# Fitting an antibody to proteasome assembly chaperone 3

A lysine on a helix of human proteasome assembly chaperone 3 sits between the heavy and light chains of an antibody Fv, forming salt bridges with both. Around it lie charged neighbours, hydrophobic patches and a strand. All structures and binding outcomes here are predictions, untested by experiment.

Target: MEDTPLVISKQKTEVVCGVPTQVVCTAFSSHILVVVTQFGKMGTLVSLEPSSVASDVSKPVLTTKVLLGQDEPLIHVFAKNLVAFVSQEAGNRAVLLAVAVKDKSMEGLKALREVIRVCQVW

Starting antibody: VH: QVQLVQSGAEVKKPGASVKVSCKASGYTSTDTSVNWVRQAPGQGLEWMGDIYLKSGSAQYDKKFQGRVTMTRDTSISTAYMELSRLRSDDTAVYYCAREGLSGDGNDSYMVWGQGTTVTVSS VL: DIQMTQSPSFLSASVGDRVTITCRASQGVELFLAWYQQKPEKAPKRLIYAIDKLQSGVPSRFSGSGSGTEFTLTISSLQPEDFATYYCQQEFSYPYTFGQGTKLEIK

Predicted complex (target, then binder):
Amino acid sequence: MEDTPLVISKQKTEVVCGVPTQVVCTAFSSHILVVVTQFGKMGTLVSLEPSSVASDVSKPVLTTKVLLGQDEPLIHVFAKNLVAFVSQEAGNRAVLLAVAVKDKSMEGLKALREVIRVCQVW
Amino acid sequence: QVQLVQSGAEVKKPGASVKVSCKASGYTSTDTSVNWVRQAPGQGLEWMGDIYLKSGSAQYDKKFQGRVTMTRDTSISTAYMELSRLRSDDTAVYYCAREGLSGDGNDSYMVWGQGTTVTVSS
Amino acid sequence: DIQMTQSPSFLSASVGDRVTITCRASQGVELFLAWYQQKPEKAPKRLIYAIDKLQSGVPSRFSGSGSGTEFTLTISSLQPEDFATYYCQQEFSYPYTFGQGTKLEIK
């Protein structure tokens, strides 16, 4: 209990492609929490953890795990496309993503990534 | 379909600033970014930065940090890029580009302005 | 920054040839890989986005493939209008870097 983590948080509400969207980014000592919700829903909780590849320890591979909600292959791909850049830019910190989004298209992804950047805490 | 029309060619002295405009015509959305890309004579494409039209949040390549400002005025569908403290190696064609979605269409498209030649004479 | 390296830098080919251009990223870029064509004194034109999605209006002889850090643009049967410079770009992480370009010339 000697550690007092710095908690930095930013949030933004935007209408993204016609859908009211709430984004919160919170930096903890070892993780970045990213929340992207639509329609007031909590959605799926996904953990994105860097791991080292034996031949190149400087380029960790992100492993995704659904901690809460339906575990389907699409959510893993979507989570990586939505927030893998956060882990990379944050010095390979792990990301905890809470996501409730219907539109998983590339255009929707790009728009959501821009709102996440407005909330940059890393 | 959206068309991007840029301001005319500029000749500048070292140390001056230039502000290039990029006006969208036709039906437009703000759920996208305007990218600025330059190309020096005989050289490849160089991404300078972008601005998310809805929030006005801009990101720049660190090469231009402190010298470039990207803004927009959504009321006249116009984005701007201003580059200060010009040097002879800033001589280039400057392009704006944006991804567009037709209003109710399913088509993704990429629109580039015609380019603005900026010449910095030493 | 993510470095994008194209191979080859120059390519000489004949009409009707099948050509491939490779783009290697210094780290993974997920789906955020695009291909552009540029002719002299013209703005670039996007051919492919999201690795393999053909832009509307682009002929079907163009295709993209790849994953992770290695990507390929293929022209199945080269036409006279395809002689141009080709660029890949990643849009995964700022700055959104381009490859150095591949100039495709007539043989």
């Amino acid at each position: 209990m000697e550690d007092t983590p710095l908690v930095i948080s930013k949030q933004k509400t935007e209408v993204v492609c016609g859908v009211p969207t709430q984004v919160v980014c919170t930096a903890f000592s070892s993780h970045i929490l990213v929340v992207v919700t639509q329609f007031g829903k909590m959605g799926t909780l996904v953990s994105l953890e860097p791991s080292s590849v034996a031949s190149d320890v400087s380029k960790p591979v992100l492993t995704t795990k659904v901690l809460l909600g339906q575990d389907e292959p699409l959510i893993h791909v979507f989570a990586k496309n939505l927030v893998a850049f956060v882990s990379q830019e944050a010095g390979n910190r792990a990301v905890l993503l809470a996501v409730a989004v219907k539109d998983k298209s590339m255009e929707g992804l790009k728009a959501l990534r821009e709102v996440i950047r407005v909330c940059q805490v890393w | 379909q959206v068309q991007l029309v840029q301001s005319g060619a500029e000749v500048k002295k070292p140390g001056a600033s230039v502000k290039v405009s990029c006006k969208a015509s036709g039906y437009t959305s703000t759920d996208t970014s305007v990218n600025w890309v330059r190309q020096a004579p005989g050289q490849g494409l160089e991404w300078m930065g972008d601005i998310y039209l809805k929030s006005g949040s801009a990101q720049y390549d660190k090469k231009f940090q402190g010298r470039v400002t990207m803004t927009r005025d959504t009321s006249i569908s116009t984005a701007y890029m201003e580059l200060s403290r010009l040097r002879s190696d800033d001589t280039a064609v400057y392009y704006c580009a944006r991804e567009g979605l037709s209003g109710d269409g399913n088509d993704s498209y990429m629109v580039w302005g015609q380019g603005t030649t900026v010449t910095v004479s030493s | 920054d993510i470095q994008m390296t194209q191979s080859p830098s120059f390519l000489s080919a004949s009409v009707g040839d099948r050509v491939t251009i490779t783009c290697r990223a210094s780290q993974g870029v997920e789906l955020f890989l695009a291909w552009y064509q540029q002719k002299p004194e013209k703005a670039p034109k996007r051919l492919i986005y999201a690795i393999d999605k053909l832009q509307s209006g682009v002929p079907s002889r163009f295709s993209g493939s790849g994953s992770g850090t290695e990507f390929t643009l293929t022209i199945s049967s080269l036409q006279p209008e395809d002689f141009a410079t080709y660029y890949c770009q990643q849009e995964f992480s700022y700055p959104y870097t381009f490859g150095q370009g591949t100039k495709l010339e007539i043989k």

Numbering is sequential along each chain. Antibody residues are marked heavy or light; all others belong to the target, including that lysine, Lys110. Each mutant builds on the baseline, the best design so far.

## Heavy p.Asp31Glu, p.Asp107Glu; light p.Phe32Met, p.Tyr96Leu

This mutant is predicted to bind far more weakly, with no reliable pose. In the baseline, heavy Asp31 hydrogen-bonds to the Cys17 backbone, and light Phe32 lies against Asn81, Met106, Lys110 and Arg113. The other positions make little contact, but no substitution can be singled out.

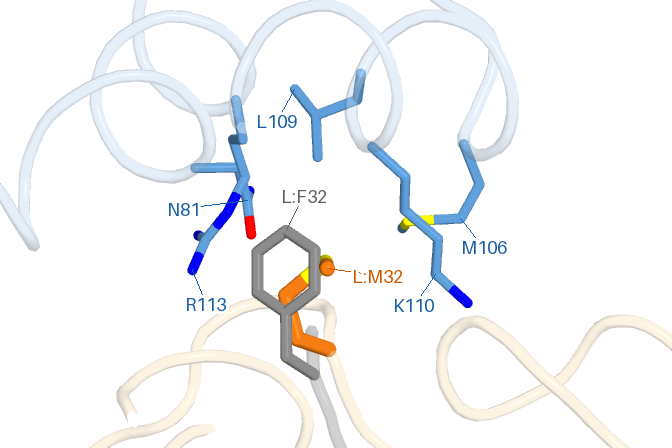
Light p.Phe32Met near Asn81, Met106 and Arg113, with the old side chain gray, the new orange and target residues blue. The close-ups each come from a single predicted structure, whose polar contacts are dashed; a bond that most other predictions lack is treated as absent in the text.

## Light p.Glu91Tyr

Tyrosine comes out far behind in the prediction. Light Glu91, in CDR-L3, forms a salt bridge with Lys110 and a backbone hydrogen bond with Arg113. A bulky, neutral ring cannot replace that charge, which may explain why the docking becomes uncertain.

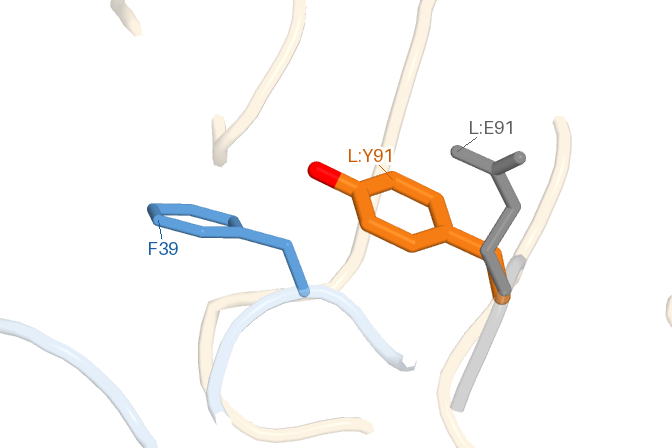
Light p.Glu91Tyr near Phe39, with the old antibody overlaid on the new pose.

## Heavy p.Asp31Ala; light p.Phe32Leu, p.Phe92Tyr, p.Tyr94Phe

Predicted binding is much weaker, and the pose is doubtful. The mutant removes the groups through which heavy Asp31 and light Tyr94 hydrogen-bond to Cys17 and Glu114. It also alters light Phe32 and light Phe92, the ring against Ala84 and Phe85, so several causes are possible.

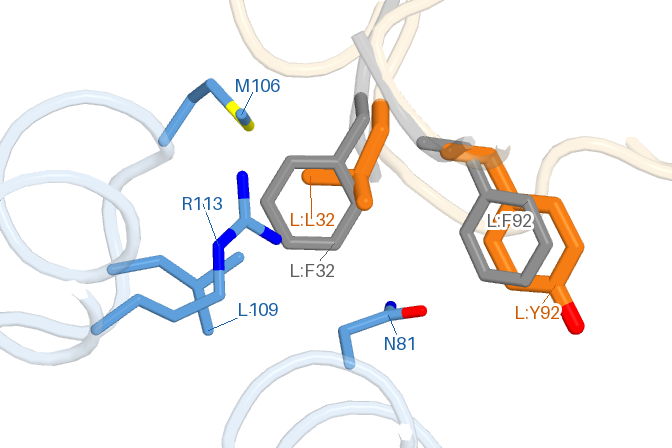
Light p.Phe32Leu and p.Phe92Tyr near Asn81, Met106 and Arg113, with the old antibody overlaid on the new pose.

## Light p.Ser93Leu

Leucine is predicted to bind far more weakly. Light Ser93 hydrogen-bonds to Glu89, and replacing its hydroxyl with a larger hydrocarbon leaves no dependable pose. Either lost polarity or added bulk could be responsible.

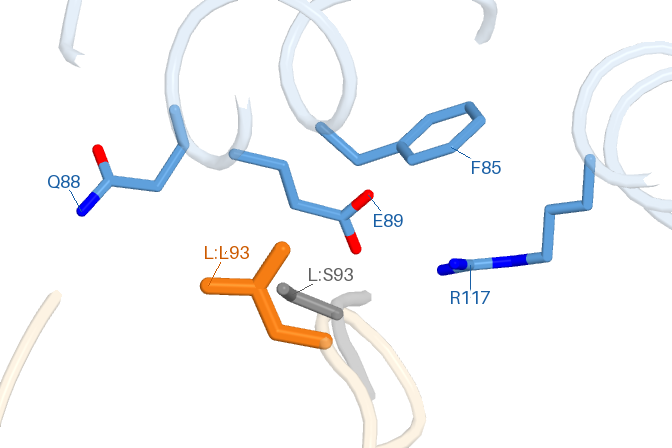
Light p.Ser93Leu near Phe85, Gln88, Glu89 and Arg117.

## Heavy p.Asp31Ala, p.Met110Asn; light p.Phe32Leu, p.Ser93Leu

This combination falls far behind in the prediction and docks unconvincingly. Heavy Met110 has no lasting target contact, while the other positions all sit at the interface. Light p.Ser93Leu, already damaging alone, may suffice to explain the loss.

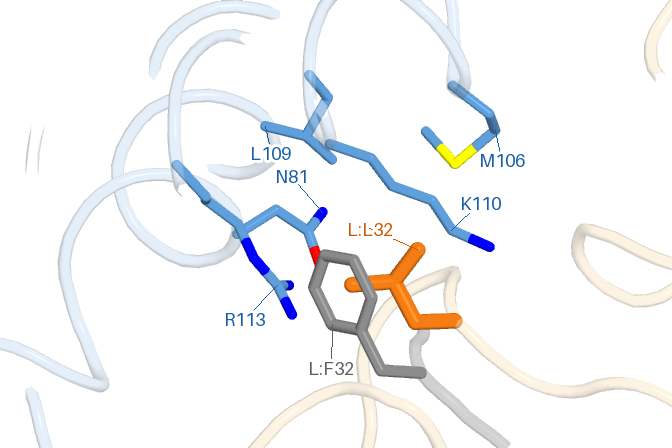
Light p.Phe32Leu near Asn81, Met106, Lys110 and Arg113.

## Heavy p.Tyr52Phe

Phenylalanine comes out slightly ahead in the prediction and enters the baseline. Both rings rest against Glu114 from CDR-H2, so the hydroxyl appears dispensable. The unchanged contact does not explain the small gain.

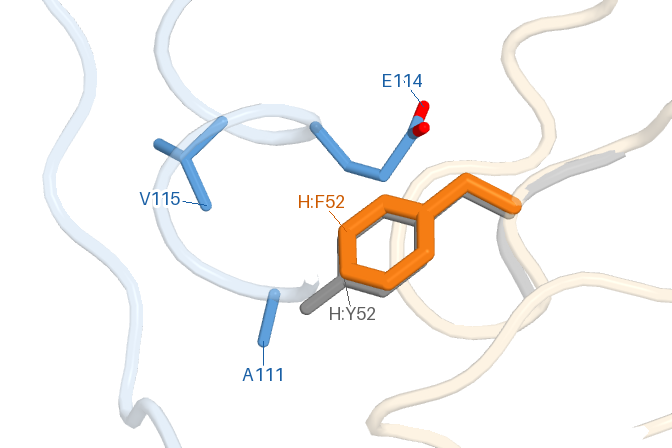
Heavy p.Tyr52Phe near Ala111, Glu114 and Val115.

## Light p.Leu31Thr, p.Phe32Thr, p.Tyr94Trp, p.Tyr96Glu

The mutant is predicted to bind much more weakly, and its placement is uncertain. Small threonines replace the CDR-L1 side chains covering Asn81 and Met106, while CDR-L3 gains bulk and charge near Glu114. Lost packing is one plausible cause.

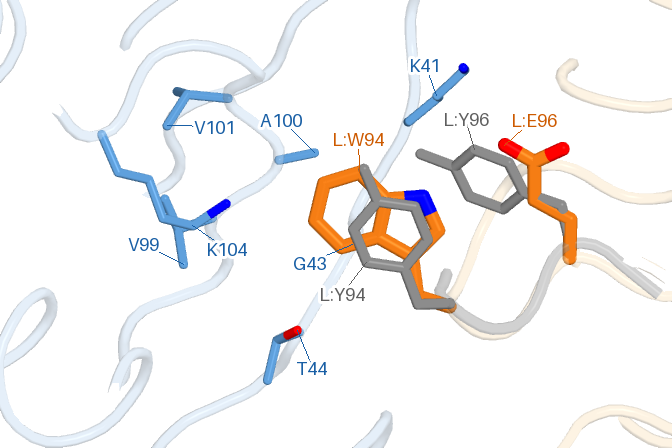
Light p.Tyr94Trp and p.Tyr96Glu near Lys41, Val99 and Lys104, with the old antibody overlaid on the new pose.

## Heavy p.Ser108Pro; light p.Phe32Leu, p.Phe92Tyr

These substitutions land far behind in the prediction, without a trustworthy pose. Heavy Ser108 only grazes Glu107, but proline could reshape CDR-H3. Altering the light-chain rings against Met106 and Phe85 could also disturb the fit.

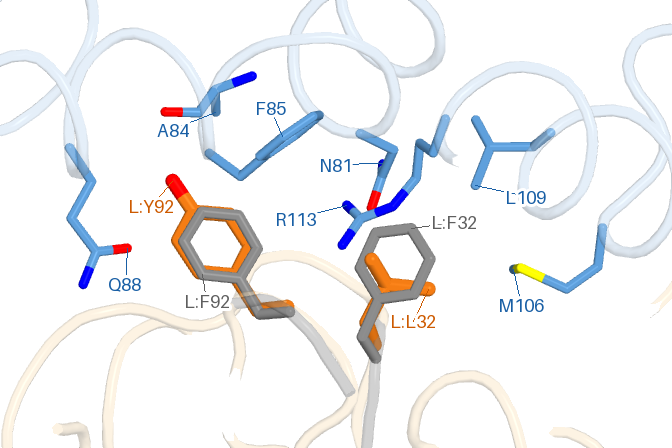
Light p.Phe92Tyr and p.Phe32Leu near Ala84, Phe85, Met106 and Arg113.

## Heavy p.Asp31Asn; light p.Gln27Thr, p.Leu31Thr

Far weaker binding is predicted, with the docking unresolved. Heavy Asp31 loses its charge beside Cys17, and shorter threonines may miss the hydrogen bond from light Gln27 to Gln88 and the packing of light Leu31. Their separate effects are unknown.

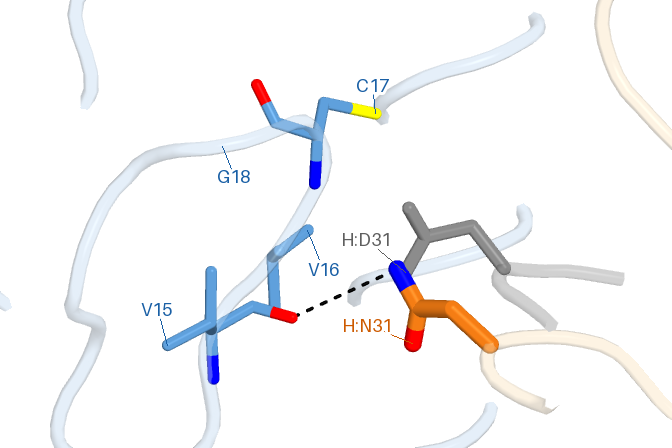
Heavy p.Asp31Asn near Val16, Cys17 and Gly18.

## Heavy p.Asp31Glu

Glutamate alone comes out far behind in the prediction. Heavy Asp31 nestles against Val16 and Cys17 and bonds to the latter's backbone. An extra methylene keeps the charge yet leaves no credible pose, suggesting that reach matters in this baseline.

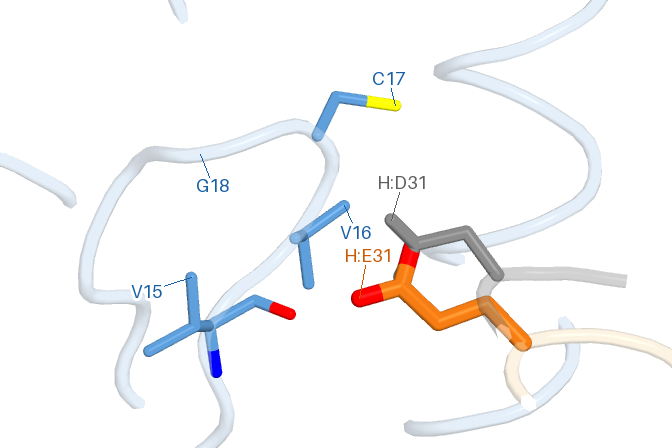
Heavy p.Asp31Glu near Val16, Cys17 and Gly18.

## Heavy p.Phe52Tyr, p.Ala58Thr; light p.Phe32Leu

This mutant is predicted to bind far more weakly and lacks a reliable pose. Restoring heavy Tyr52 should cost little, and heavy Ala58 makes no stable contact. Suspicion falls on losing the light Phe32 ring beside Met106, although that substitution is not isolated.

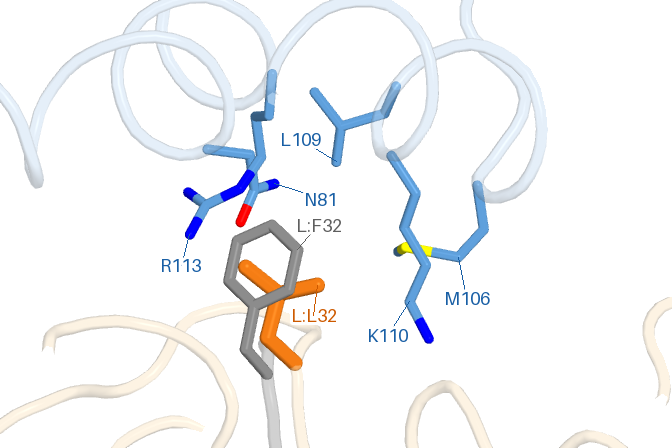
Light p.Phe32Leu near Met106, Leu109 and Arg113.

## Heavy p.Ser55Asn; light p.Gln27Asn, p.Tyr94Gln, p.Tyr96Glu

The prediction is about level, so the baseline stays. Light Asn27 keeps the Gln88 hydrogen bond. Light Gln94 still lies against Arg117, trading the Glu114 bond for a backbone bond to Glu89. Heavy Asn55 and light Glu96 hardly engage the target. In this combination, neither light-chain tyrosine appears essential.

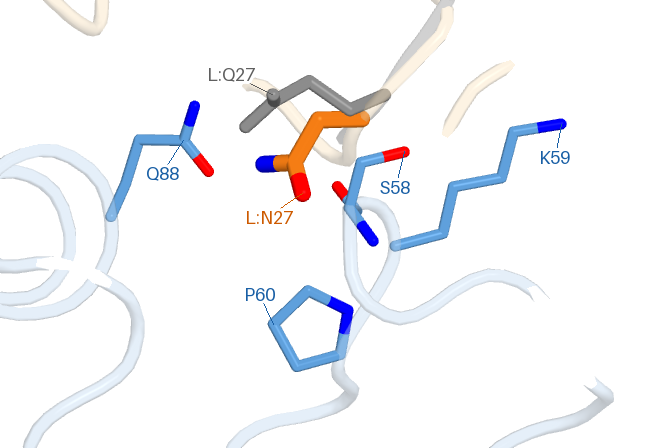
Light p.Gln27Asn near Lys59 and Gln88.

## Heavy p.Asp31Glu, p.Ser55Leu, p.Met110Tyr; light p.Phe32Met

This mutant is predicted to bind more tightly and becomes the baseline. Where serine merely brushed Val118, heavy Leu55 rests against Glu14, and neighbouring heavy Lys54 gains a salt bridge to that glutamate. Heavy Glu31 keeps the Cys17 bond, light Met32 covers Met106 and Arg113, and heavy Tyr110 makes no lasting contact.

A better grip on the strand may explain the gain, though the credit belongs to the combination. Heavy p.Asp31Glu was damaging alone, so its effect evidently depends on context.

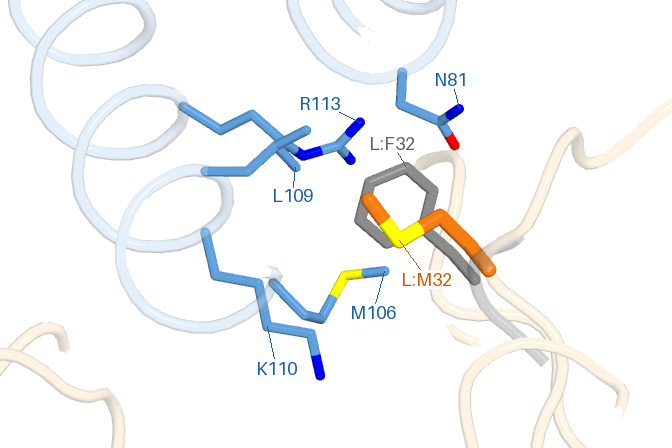
Light p.Phe32Met near Asn81, Met106 and Arg113.

## Heavy p.Phe52His, p.Lys54Phe; light p.Ala50Met, p.Tyr94Asp

The mutant comes out far behind in the prediction. Replacing heavy Lys54 removes its Glu14 salt bridge and its bond to the Val15 backbone. Light Asp94 pairs with Arg117 but approaches the like-charged Glu89. These costs probably dominate, even though heavy His52 still meets Glu114 and light Met50 adds packing against Met106.

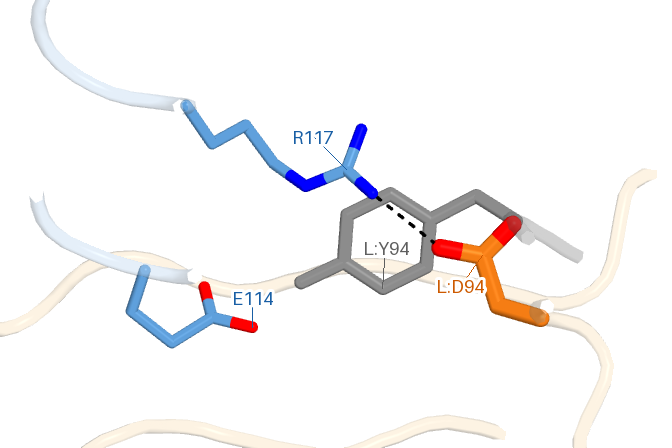
Light p.Tyr94Asp near Glu114 and Arg117.

## Heavy p.Ser33Leu, p.Tyr109Lys; light p.Gln55Glu

Tighter binding is predicted, and all three substitutions join the baseline. Heavy Leu33 presses against Glu114, which serine scarcely reached. Elsewhere, heavy Leu55 gains packing with Val115, as do heavy Glu99 and heavy Leu101 with Lys110. Leucine plausibly fills a gap, but heavy Lys109 and light Glu55, neither in steady contact, could help indirectly.

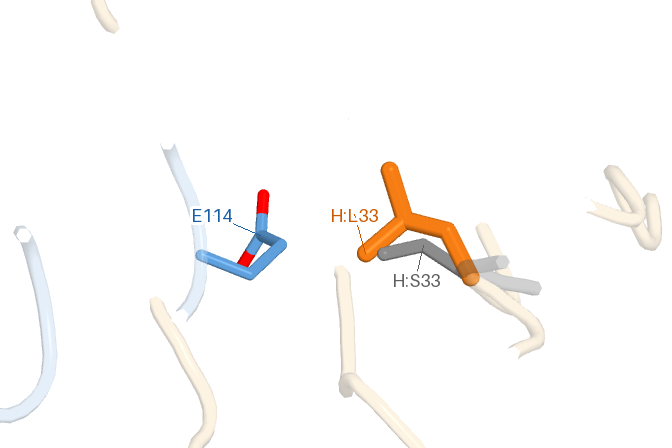
Heavy p.Ser33Leu beside Glu114.

## Heavy p.Gly100Asp, p.Ser102Asp; light p.Leu31Thr, p.Phe92Tyr

Predicted binding hardly changes, and the baseline stands. The aspartates only skim the target. Light Thr31 hydrogen-bonds to Asn81 but gives up leucine's packing, while light Tyr92 keeps Ala84 and loses Phe85. New contacts, including a salt bridge from light Glu30 to Lys80, may compensate.

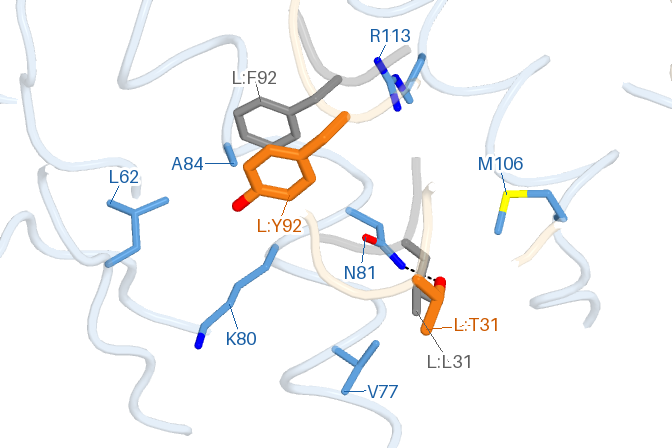
Light p.Phe92Tyr and p.Leu31Thr near Val77, Asn81 and Ala84.

## Heavy p.Ser57Thr

Threonine roughly ties in the prediction and is not kept. It sits more closely against Val118, but losses elsewhere, including the contact between light Phe92 and target Phe85, may cancel the benefit.

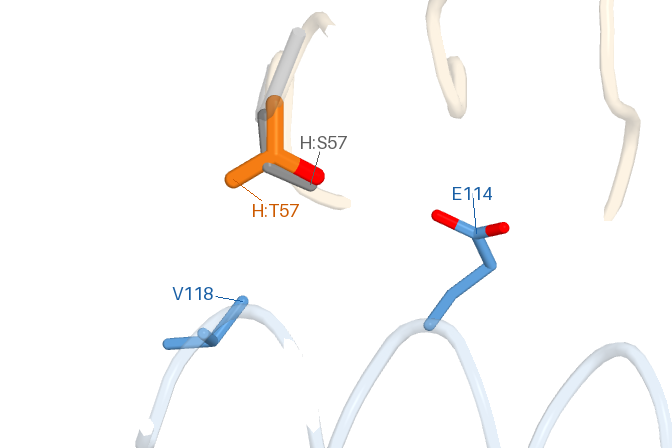
Heavy p.Ser57Thr near Glu114 and Val118.

## Heavy p.Gly103Pro

Proline is predicted to bind more weakly. Heavy Gly103 only brushes Glu107, and proline makes no stable contact. Packing against Cys17 and Val115 is lost elsewhere, suggesting that a stiffer CDR-H3 shifts the neighbouring loops.

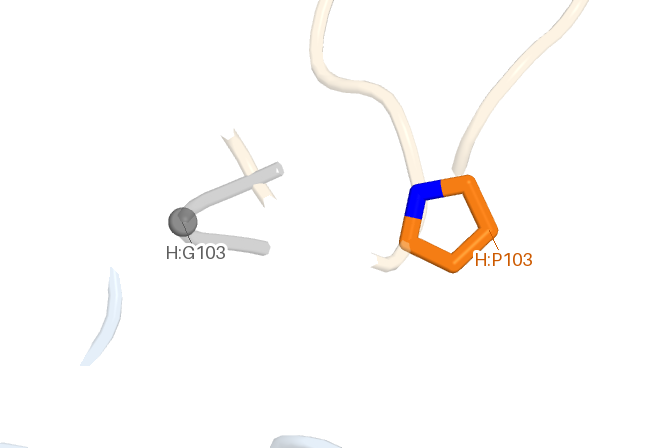
Heavy p.Gly103Pro, with the old antibody overlaid on the new pose.

## The resulting design

The best design carries heavy p.Asp31Glu, p.Ser33Leu, p.Tyr52Phe, p.Ser55Leu, p.Tyr109Lys and p.Met110Tyr, plus light p.Phe32Met and p.Gln55Glu. It is predicted to bind far more tightly than the starting antibody, with a confidently modelled interface.

Final antibody: VH: QVQLVQSGAEVKKPGASVKVSCKASGYTSTETLVNWVRQAPGQGLEWMGDIFLKLGSAQYDKKFQGRVTMTRDTSISTAYMELSRLRSDDTAVYYCAREGLSGDGNDSKYVWGQGTTVTVSS VL: DIQMTQSPSFLSASVGDRVTITCRASQGVELMLAWYQQKPEKAPKRLIYAIDKLESGVPSRFSGSGSGTEFTLTISSLQPEDFATYYCQQEFSYPYTFGQGTKLEIK

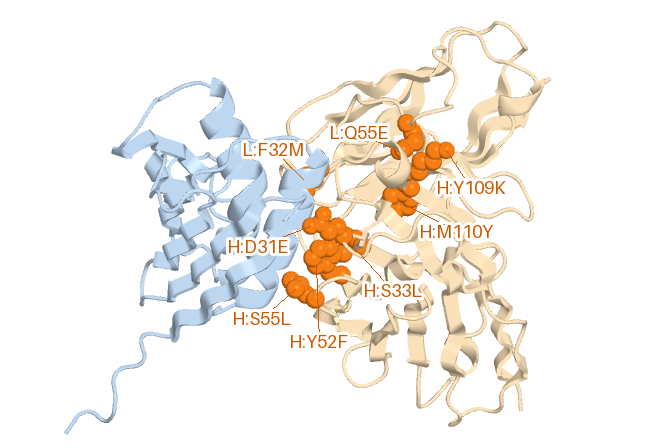
The whole complex, with the target pale blue, the antibody pale orange and substituted side chains as orange spheres.

## What this target wants

The predictions favor paired charges surrounded by hydrophobic packing. Heavy Glu99 and light Glu91 meet Lys110, while heavy Lys54 holds Glu14 and the Val15 backbone. Nonpolar heavy Leu33, Phe52 and Leu55 cover the target's Glu114, Val115 and Glu14, a reminder that charged residues also offer carbon surfaces. Heavy position 31 supplies a hydrogen bond to Cys17, with the preferred length depending on context.

On the light chain, they favor phenylalanine or methionine at 32 against Met106, an aromatic ring at 92 against Ala84, an amide at 27 for Gln88, and serine over leucine at 93. Light positions 31 and 94 tolerate some polar replacements in combination.

The predictions argue against removing the salt bridges or putting proline at heavy position 103. Leucine at light position 32 also deserves caution: every mutant carrying it falls far behind, although it never appears alone.